Researcher: A phenylalanine on a target helix, surrounded by mostly charged and polar residues, marks this site on a peptidase M15B domain-containing protein from Bacteroidota. The binder is a 63-residue minibinder.

Target sequence: MKNLGILILFFAFWNPLGAQVYTIDSALVNKAEFDTIQKKYLLGKFNPAAEKDFSLISSKYTLKIGIYLRTDVYNAFIAMRDSALKDGITLTIVSATRTFEHQKMIWENKWNGRQYVGGKLLNTAYPDEVERAKVILKYSSMPGTSRHHWGADIDFNSVDPAYFKTATGIKVLQWLETHAAHFGFCRPYTPFGESRKTGFQPEEWHWSYVPVAYKFQQSYQKQINNLDIEGFDGDETVFSVRVIENYVLGVDSVCWK

Starting binder: MSEEEKARLPDQLQKLLKALINYLGQLIEEYKKAGGETAERLAIQITETIQKIISTIQALAAV

A model of the two together, with the target as the first chain:
């Protein structure tokens, strides 16, 4: 009860009343409107097929049907792919934009033991729900926390780490590490170290178009908190794993620029 | 809602309430150390977390 009185005063301080601002606020509102990304796009709660800013990925670049990227990301990918091809490197898209509902299906299949993860059914192997969440979070995002929601992230060639240990996969990764930055792409999930201390396990396949993804990441950090991450089985674990601080923001410093 | 979902609801709400109370404590400790824009964001998060705790308690009382 004593802590509630302190919180009431803190709330009142944080929400000041009576700001008079028709001239200044009007200009700031117009600027904010141009710079503000709606929460639905941050959380993946939209249909890419219905969005003007998205392009269907041609079968020239993917074996998947009905996958999308933001048009400026898609154009940057095409330029990078054409350059890679001149160097004998073939880049194919195996994953692109994911919706909230798509990520929810992936998460809940693992959460509820409808799919094996590391040879185990997680609902049986991990009755402790926080530990179950951490096992899934090694390589899979909670719905609403995936960079793939933003439409600027691509998984190249294979999501199997074993591919990147083959002669072909080593050359693909070396090419990306050397050249992707020239085309505006960074790798968010690098090996843990000074440039990345938290987050998903390393992902050689996952590359992010910085000119778009940086704006989304900044907007996400300003507008979304752990309370907004809900609507799937096990969503109460968001608070124990601090999913935004440790996973959404657990990206390589090269992707923060 | 199925009969199974209804039967699990009180346990799910209790898990959520415990998680929110612990999270609120963490936010308050971080707020004590913060300044500037970080403190402002934490103040919003603290307020919203309290509101969610209250609605969760109300949902438990309705069960």
């Amino acid at each position: 009860m004593k802590n509630l009185g302190i919180l009431i005063l803190f709330f009142a301080f944080w929400n000041p009343l009576g700001a008079q601002v028709y001239t200044i606020d009007s200009a700031l509102v117009n600027k904010a409107e141009f710079d503000t990304i709606q929460k639905k796009y941050l959380l993946g709660k939209f249909n890419p097929a219905a969005e003007k800013d998205f392009s269907l990925i041609s079968s020239k670049y993917t074996l998947k049907i009905g996958i999308y990227l933001r048009t400026d990301v898609y154009n940057a990918f095409i330029a990078m792919r054409d350059s890679a091809l001149k160097d004998g490197i073939t880049l194919t898209i195996v994953s692109a934009t994911r919706t909230f509902e798509h990520q929810k299906m992936i998460w809940e299949n693992k959460w509820n033991g409808r799919q094996y993860v590391g040879g185990k059914l997680l609902n049986t192997a991990y009755p402790d729900e926080v530990e179950r969440a951490k096992v899934i979070l090694k390589y899979s995002s909670m719905p609403g926390t995936s960079r793939h929601h933003w439409g600027a992230d691509i998984d190249f060639n294979s999501v199997d780490p074993a591919y990147f240990k083959t002669a072909t996969g080593i050359k693909v990764l070396q090419w990306l590490e050397t050249h992707a930055a020239h085309f505006g792409f960074c790798r968010p999930y690098t090996p843990f170290g000074e440039s990345r201390k938290t987050g998903f396990q390393p992902e050689e396949w996952h590359w992010s178009y910085v000119p778009v993804a940086y704006k989304f990441q900044q907007s996400y950090q300003k507008q979304i908190n752990n309370l907004d991450i809900e609507g799937f089985d096990g969503d109460e674990t968001v608070f124990s794993v601090r999913v935004i601080e440790n996973y959404v923001l657990g990206v390589d410093s090269v992707c923060w620029k | 809602m199925s009969e199974e979902e209804k039967a699990r609801l009180p346990d799910q709400l209790q898990k959520l309430l415990k998680a929110l109370i612990n999270y609120l404590g963490q936010l308050i400790e971080e707020y004590k150390k913060a300044g500037g824009e970080t403190a402002e964001r934490l103040a919003i998060q603290i307020t919203e977390t309290i509101q969610k705790i209250i609605s969760t308690i109300q949902a438990l009382a309705a069960v």

How do they meet?

Modeller: Every structure and outcome here comes from computation, with no measurement behind it. Binder helix 1 gathers Leu16, Ala19, Leu20 and Tyr23 around that phenylalanine, Phe239. Its Gln26 and Glu30 reach target Arg242, and its Lys15 pairs with target Glu129. Helix 2 meets target Asn225, Leu227 and Glu230.

Researcher: With that as the parent sequence, what does E37Q/A39L/I44Y do?

Modeller: Predicted affinity falls. These helix 2 positions have no steady target contact in the parent, and the variant cannot be placed reliably, so the contacts leave the loss unexplained.

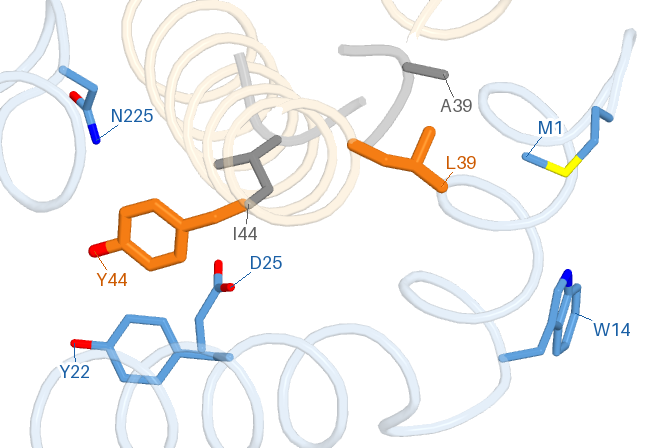
I44Y and A39L, with old side chains gray, new ones orange, and target residues, including Trp14, Tyr22 and Asn225, blue. Only one of the repeated predictions is pictured each time, with dashes for its possible hydrogen bonds; the description keeps to bonds found in a majority of the models.

Researcher: What about L27F?

Modeller: It brings a large predicted loss. Leu27, on binder helix 1, only grazes target Arg242, and no dependable pose emerges with phenylalanine. The rigid ring may fit poorly where leucine sits.

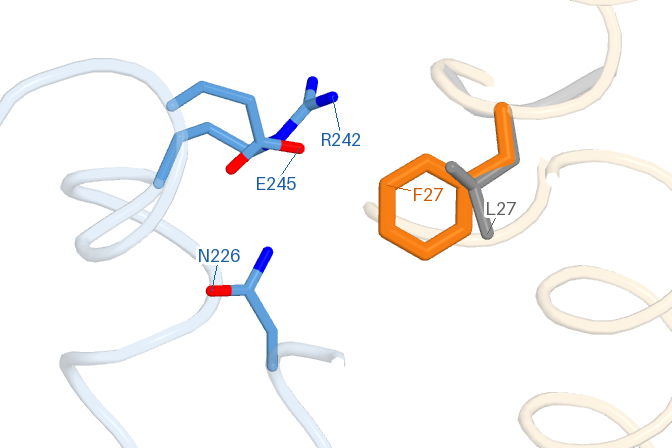
L27F overlaid on the parent pose, near target Asn226, Arg242 and Glu245.

Researcher: And A19I/E30Q/I44V?

Modeller: The calculation strongly disfavors it. In the parent, Ala19 rests against target Phe239, Glu30 forms a salt bridge with target Arg242, and Ile44 has no steady partner. The new pose is uncertain. Crowding and the lost charge are plausible causes, but they cannot be separated.

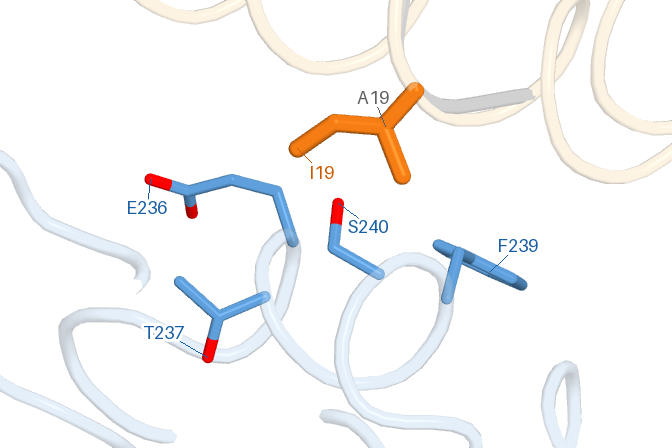
A19I overlaid on the parent pose, near target Glu236, Phe239 and Ser240.

Researcher: How does R41F/I50W/Q51W fare?

Modeller: It is expected to be a much weaker binder. None of these helix 2 positions holds the target in the parent, and the variant's placement is unclear. Three added aromatics might disturb the binder's own packing.

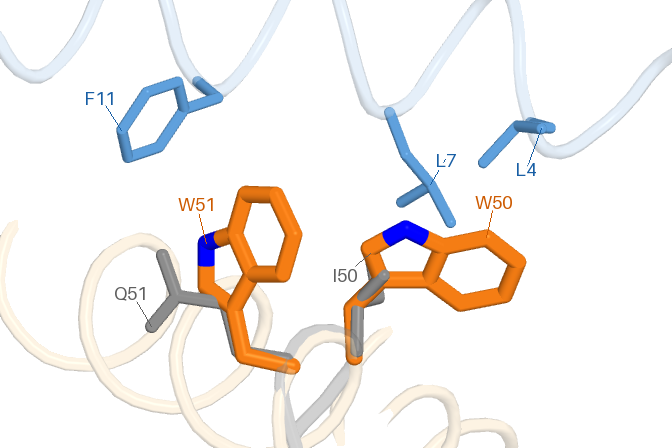
I50W and Q51W overlaid on the parent pose, with target Leu4, Leu7 and Phe11.

Researcher: What happens with T49V?

Modeller: Predicted affinity rises sharply, and this design becomes the parent sequence. Thr49, on binder helix 2, hardly reaches target Leu227, whereas valine packs against it. Swapping a hydroxyl for a methyl preserves the shape and probably suits that nonpolar neighbor better. The pose also shifts, and binder Lys15 gains contact with target Glu236.

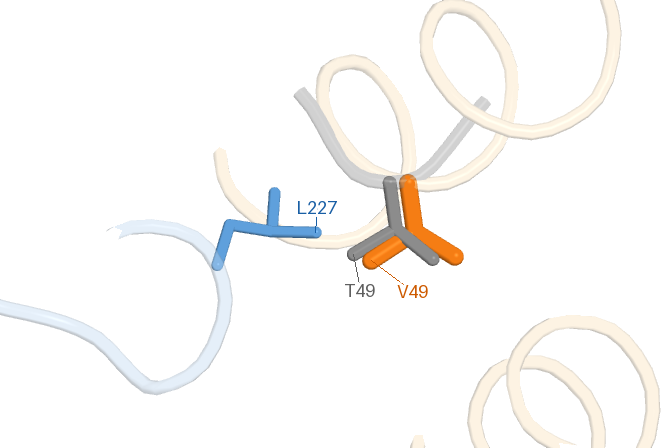
T49V beside target Leu227.

Researcher: What about Q26M/K52N?

Modeller: That pair is computed to be highly unfavorable. In the parent, Gln26 hydrogen-bonds to target Arg242 and Lys52 lies against target Leu227. The variant has no trustworthy pose, but methionine is a poor hydrogen-bond partner and asparagine lacks lysine's long hydrocarbon stem, so either could contribute.

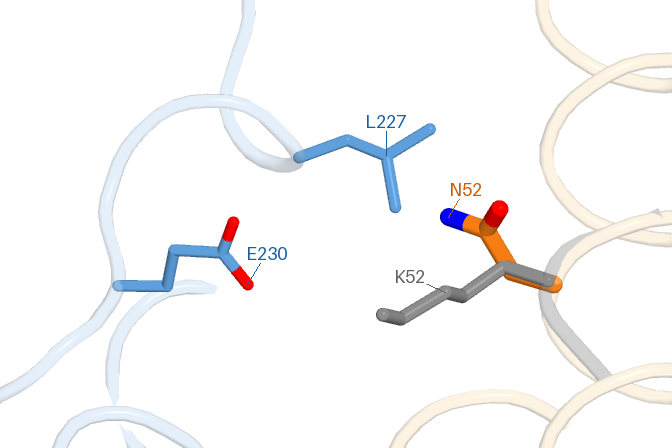
K52N overlaid on the parent pose, near target Leu227 and Glu230.

Researcher: And A19M/L27D/K52F?

Modeller: Predicted affinity falls steeply. The parent's Ala19 nestles against target Glu236 and Phe239, its Leu27 brushes target Arg242, and its Lys52 meets target Leu227. The new arrangement is unresolved. Binder position 19 may have little spare room, though the other mutations could equally be responsible.

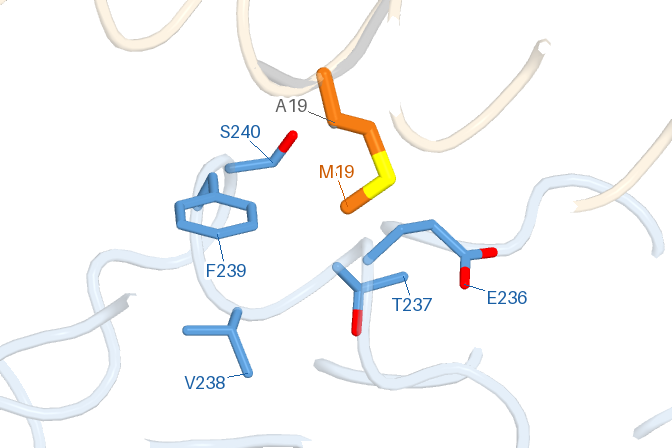
A19M overlaid on the parent pose, beside target Glu236 through Ser240.

Researcher: What does Q26E/T56V/A62K do?

Modeller: Predicted affinity is about unchanged, so the parent stays. Binder Glu26 makes a salt bridge to target Arg242 where glutamine makes a hydrogen bond, suggesting that either suits the arginine. Positions 56 and 62, on binder helix 2, have no steady contact before or after.

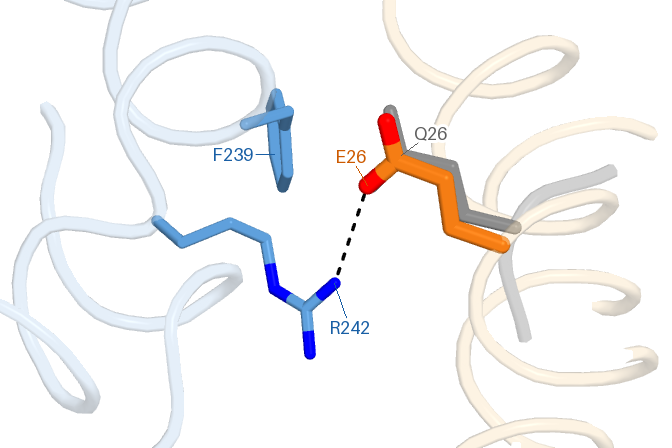
Q26E with target Phe239 and Arg242.

Researcher: How about R41A?

Modeller: The predicted loss is large. Arg41, on binder helix 2, has no lasting target contact, and the alanine variant cannot be placed with confidence. The contacts do not explain this result.

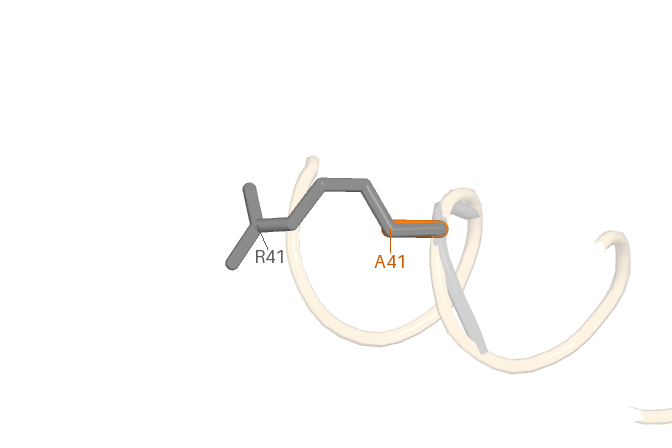
R41A overlaid on the parent pose, with no target residue close enough to draw.

Researcher: And Q12Y/Q45E?

Modeller: The predicted gain is large, and both mutations carry forward. On binder helix 1, Gln12 has no steady partner, while Tyr12 hydrogen-bonds to target Asp235 and packs against it and Glu236. Tyrosine offers both a broad ring and a hydrogen-bond donor to this acidic patch. Binder Glu45 also settles against target Asn225, which glutamine only skims. Either mutation, or both, may account for the gain.

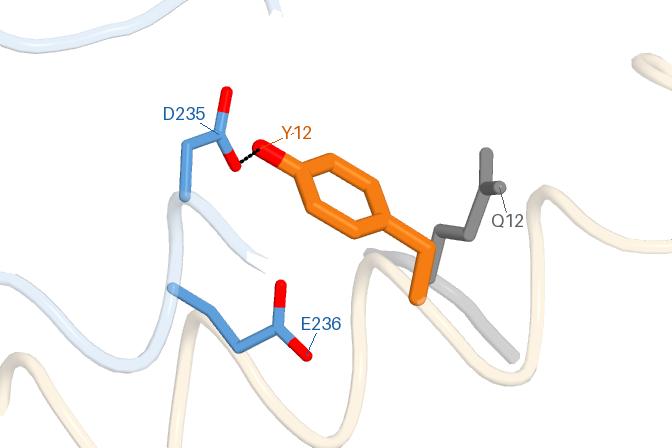
Q12Y with target Asp235 and Glu236.

Researcher: What happens with L16Y/L27A?

Modeller: It is strongly disfavored by the calculation. Binder Tyr16 still meets target Glu236 and Phe239, but Ala27 gives up leucine's faint touch on target Arg242. Elsewhere, binder Arg41 gains packing with target Lys222, and binder Glu45 gains hydrogen bonds to target Asn226. However, binder Tyr23 stops packing against that asparagine, and binder Lys52 loses a salt bridge to target Glu230. The new contacts apparently fail to compensate.

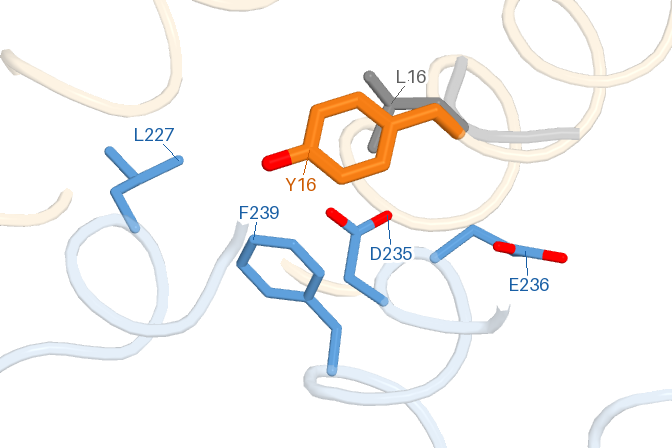
L16Y among target Leu227, Asp235, Glu236 and Phe239.

Researcher: What about Q26K/V49T?

Modeller: This design is expected to bind far more weakly. The parent's Gln26 hydrogen-bonds to target Arg242, and its Val49 sits against target Leu227. The variant's pose is doubtful, but lysine could repel the arginine, and threonine reverses the earlier favorable mutation.

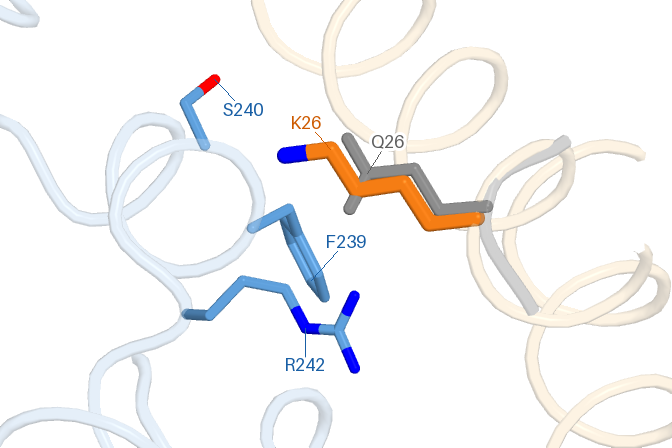
Q26K overlaid on the parent pose, near target Phe239, Ser240 and Arg242.

Researcher: And Y12H/L16R/V49R?

Modeller: Predicted affinity drops a long way. In the parent, Tyr12 engages target Asp235 and Glu236, Leu16 covers target Glu236 and Phe239, and Val49 meets target Leu227. No reliable pose results. Arginines probably suit those nonpolar contacts poorly, and histidine may not match tyrosine's reach.

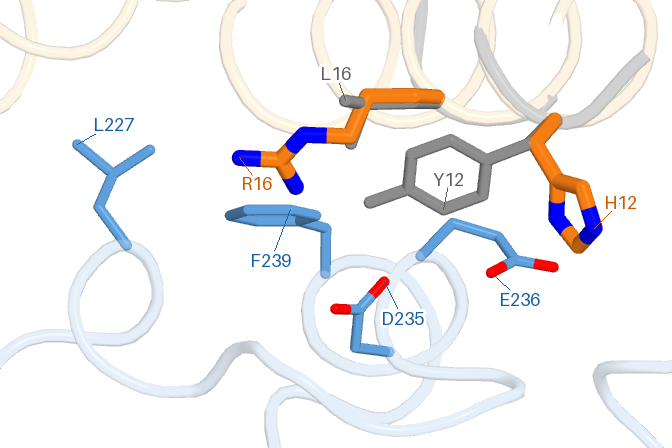
Y12H and L16R overlaid on the parent pose, with target Leu227, Asp235, Glu236 and Phe239.

Researcher: How does P10R/L24A/E48Q fare?

Modeller: It is computed to be favorable and becomes the parent sequence. Binder Gln48, on helix 2, keeps the hydrogen bond that glutamate makes to target Asn225. Binder positions 10 and 24 have no steady target contact either way, so the contacts offer no explanation. Replacing proline might stabilize helix 1, but no design isolates that effect.

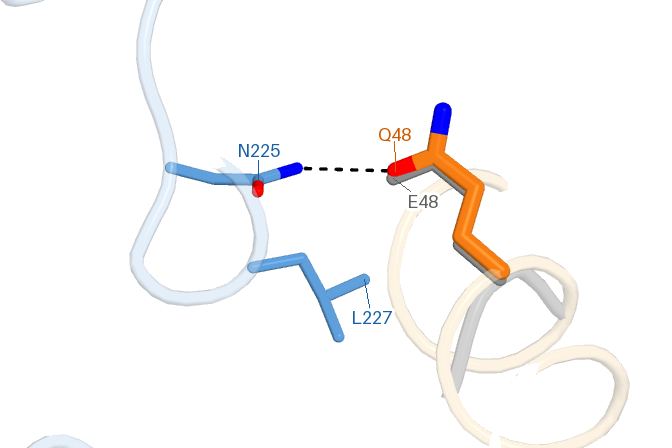
E48Q with target Asn225 and Leu227.

Researcher: What does Y23E/Q26I do?

Modeller: It gives a heavy predicted loss. The parent's Tyr23 hydrogen-bonds to target Asn226 and packs against it, Phe239 and Arg242, while binder Gln26 hydrogen-bonds to that arginine. The variant's placement is uncertain. Glutamate probably cannot replace the ring's surface, and isoleucine's side chain cannot hydrogen-bond.

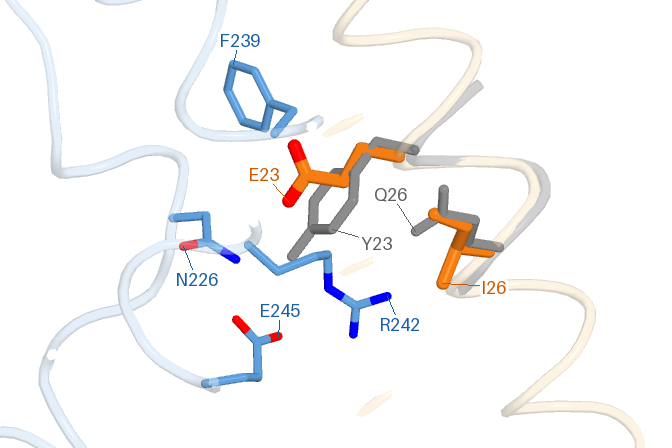
Y23E and Q26I overlaid on the parent pose, near target Asn226, Phe239 and Arg242.

Researcher: And A59Q?

Modeller: The calculation is essentially indifferent, and the parent is retained. Neither side chain at this helix 2 position makes steady contact with the target.

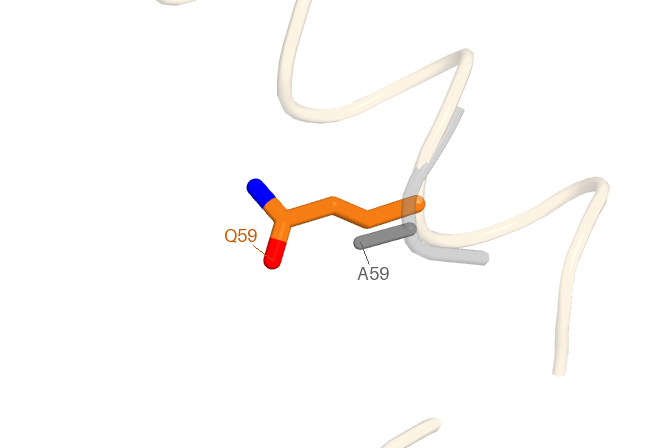
A59Q, with no target residue near enough to show.

Researcher: What about L20M/L27G/E45Y?

Modeller: It is computed to be very unfavorable. The parent's Leu20 rests on target Phe239, its Glu45 meets target Asn225, and its Leu27 lightly touches target Arg242. The variant lacks a credible pose. Glycine may loosen helix 1, though either other mutation could upset packing.

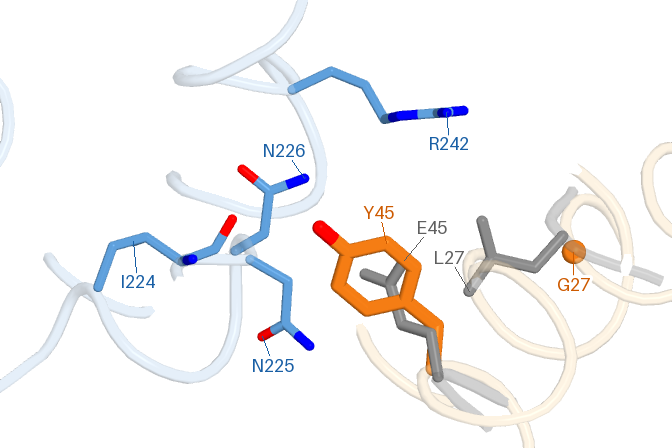
E45Y and L27G overlaid on the parent pose, near target Asn225, Asn226 and Arg242.

Researcher: What happens with L16F?

Modeller: Predicted affinity falls sharply. Binder Phe16 contacts target Glu236 and Phe239 as leucine does, but the salt bridge from binder Lys52 to target Glu230 disappears. The Tyr16 design loses it too, suggesting that a ring here subtly changes how the binder sits.

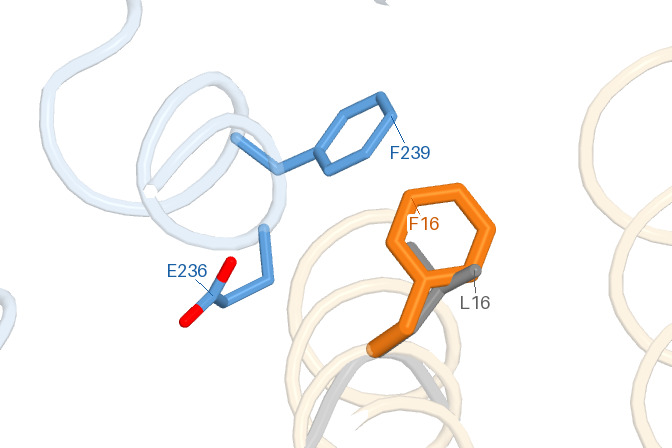
L16F with target Glu236 and Phe239, the parent binder overlaid on the new pose.

Researcher: Which design is best overall?

Modeller: The one carrying P10R/Q12Y/L24A/Q45E/E48Q/T49V. It is expected to be a much stronger binder than the start, and its interface is predicted with confidence.

Final sequence: MSEEEKARLRDYLQKLLKALINYAGQLIEEYKKAGGETAERLAIEITQVIQKIISTIQALAAV

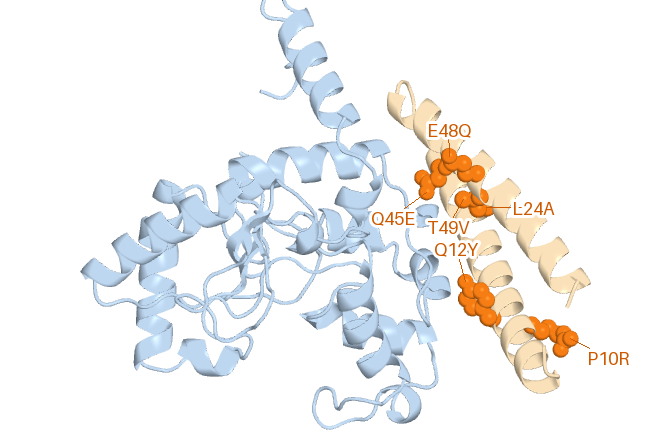
The final complex, with the target pale blue, the binder pale orange, and side chains that differ from the start as orange spheres.

Researcher: So what does this target want from a binder?

Modeller: The predictions favor a close nonpolar fit around target Phe239, supplied by binder Leu16, a small Ala19, Leu20 and the ring of Tyr23, which also hydrogen-bonds to target Asn226. Against target Leu227, they favor nonpolar valine over threonine at binder position 49, the only gain traced to a single mutation.

Around that core, the favored designs offer matching polar groups. Binder Tyr12 meets target Asp235, binder Lys15 and Lys52 pair with target Glu129 and Glu230 respectively, and binder Glu45 and Gln48 meet the target's loop residue Asn225. Target Arg242 takes binder Glu30 together with glutamine or glutamate at position 26.

The predictions argue against aromatic rings at binder positions 16 and 27, and against removing binder Arg41 despite its lack of steady contact. With less certainty, because these mutations come in combinations, they also disfavor bulk at binder position 19, losing the ring at 23, a positive or nonpolar side chain at 26, and arginine at 16 or 49.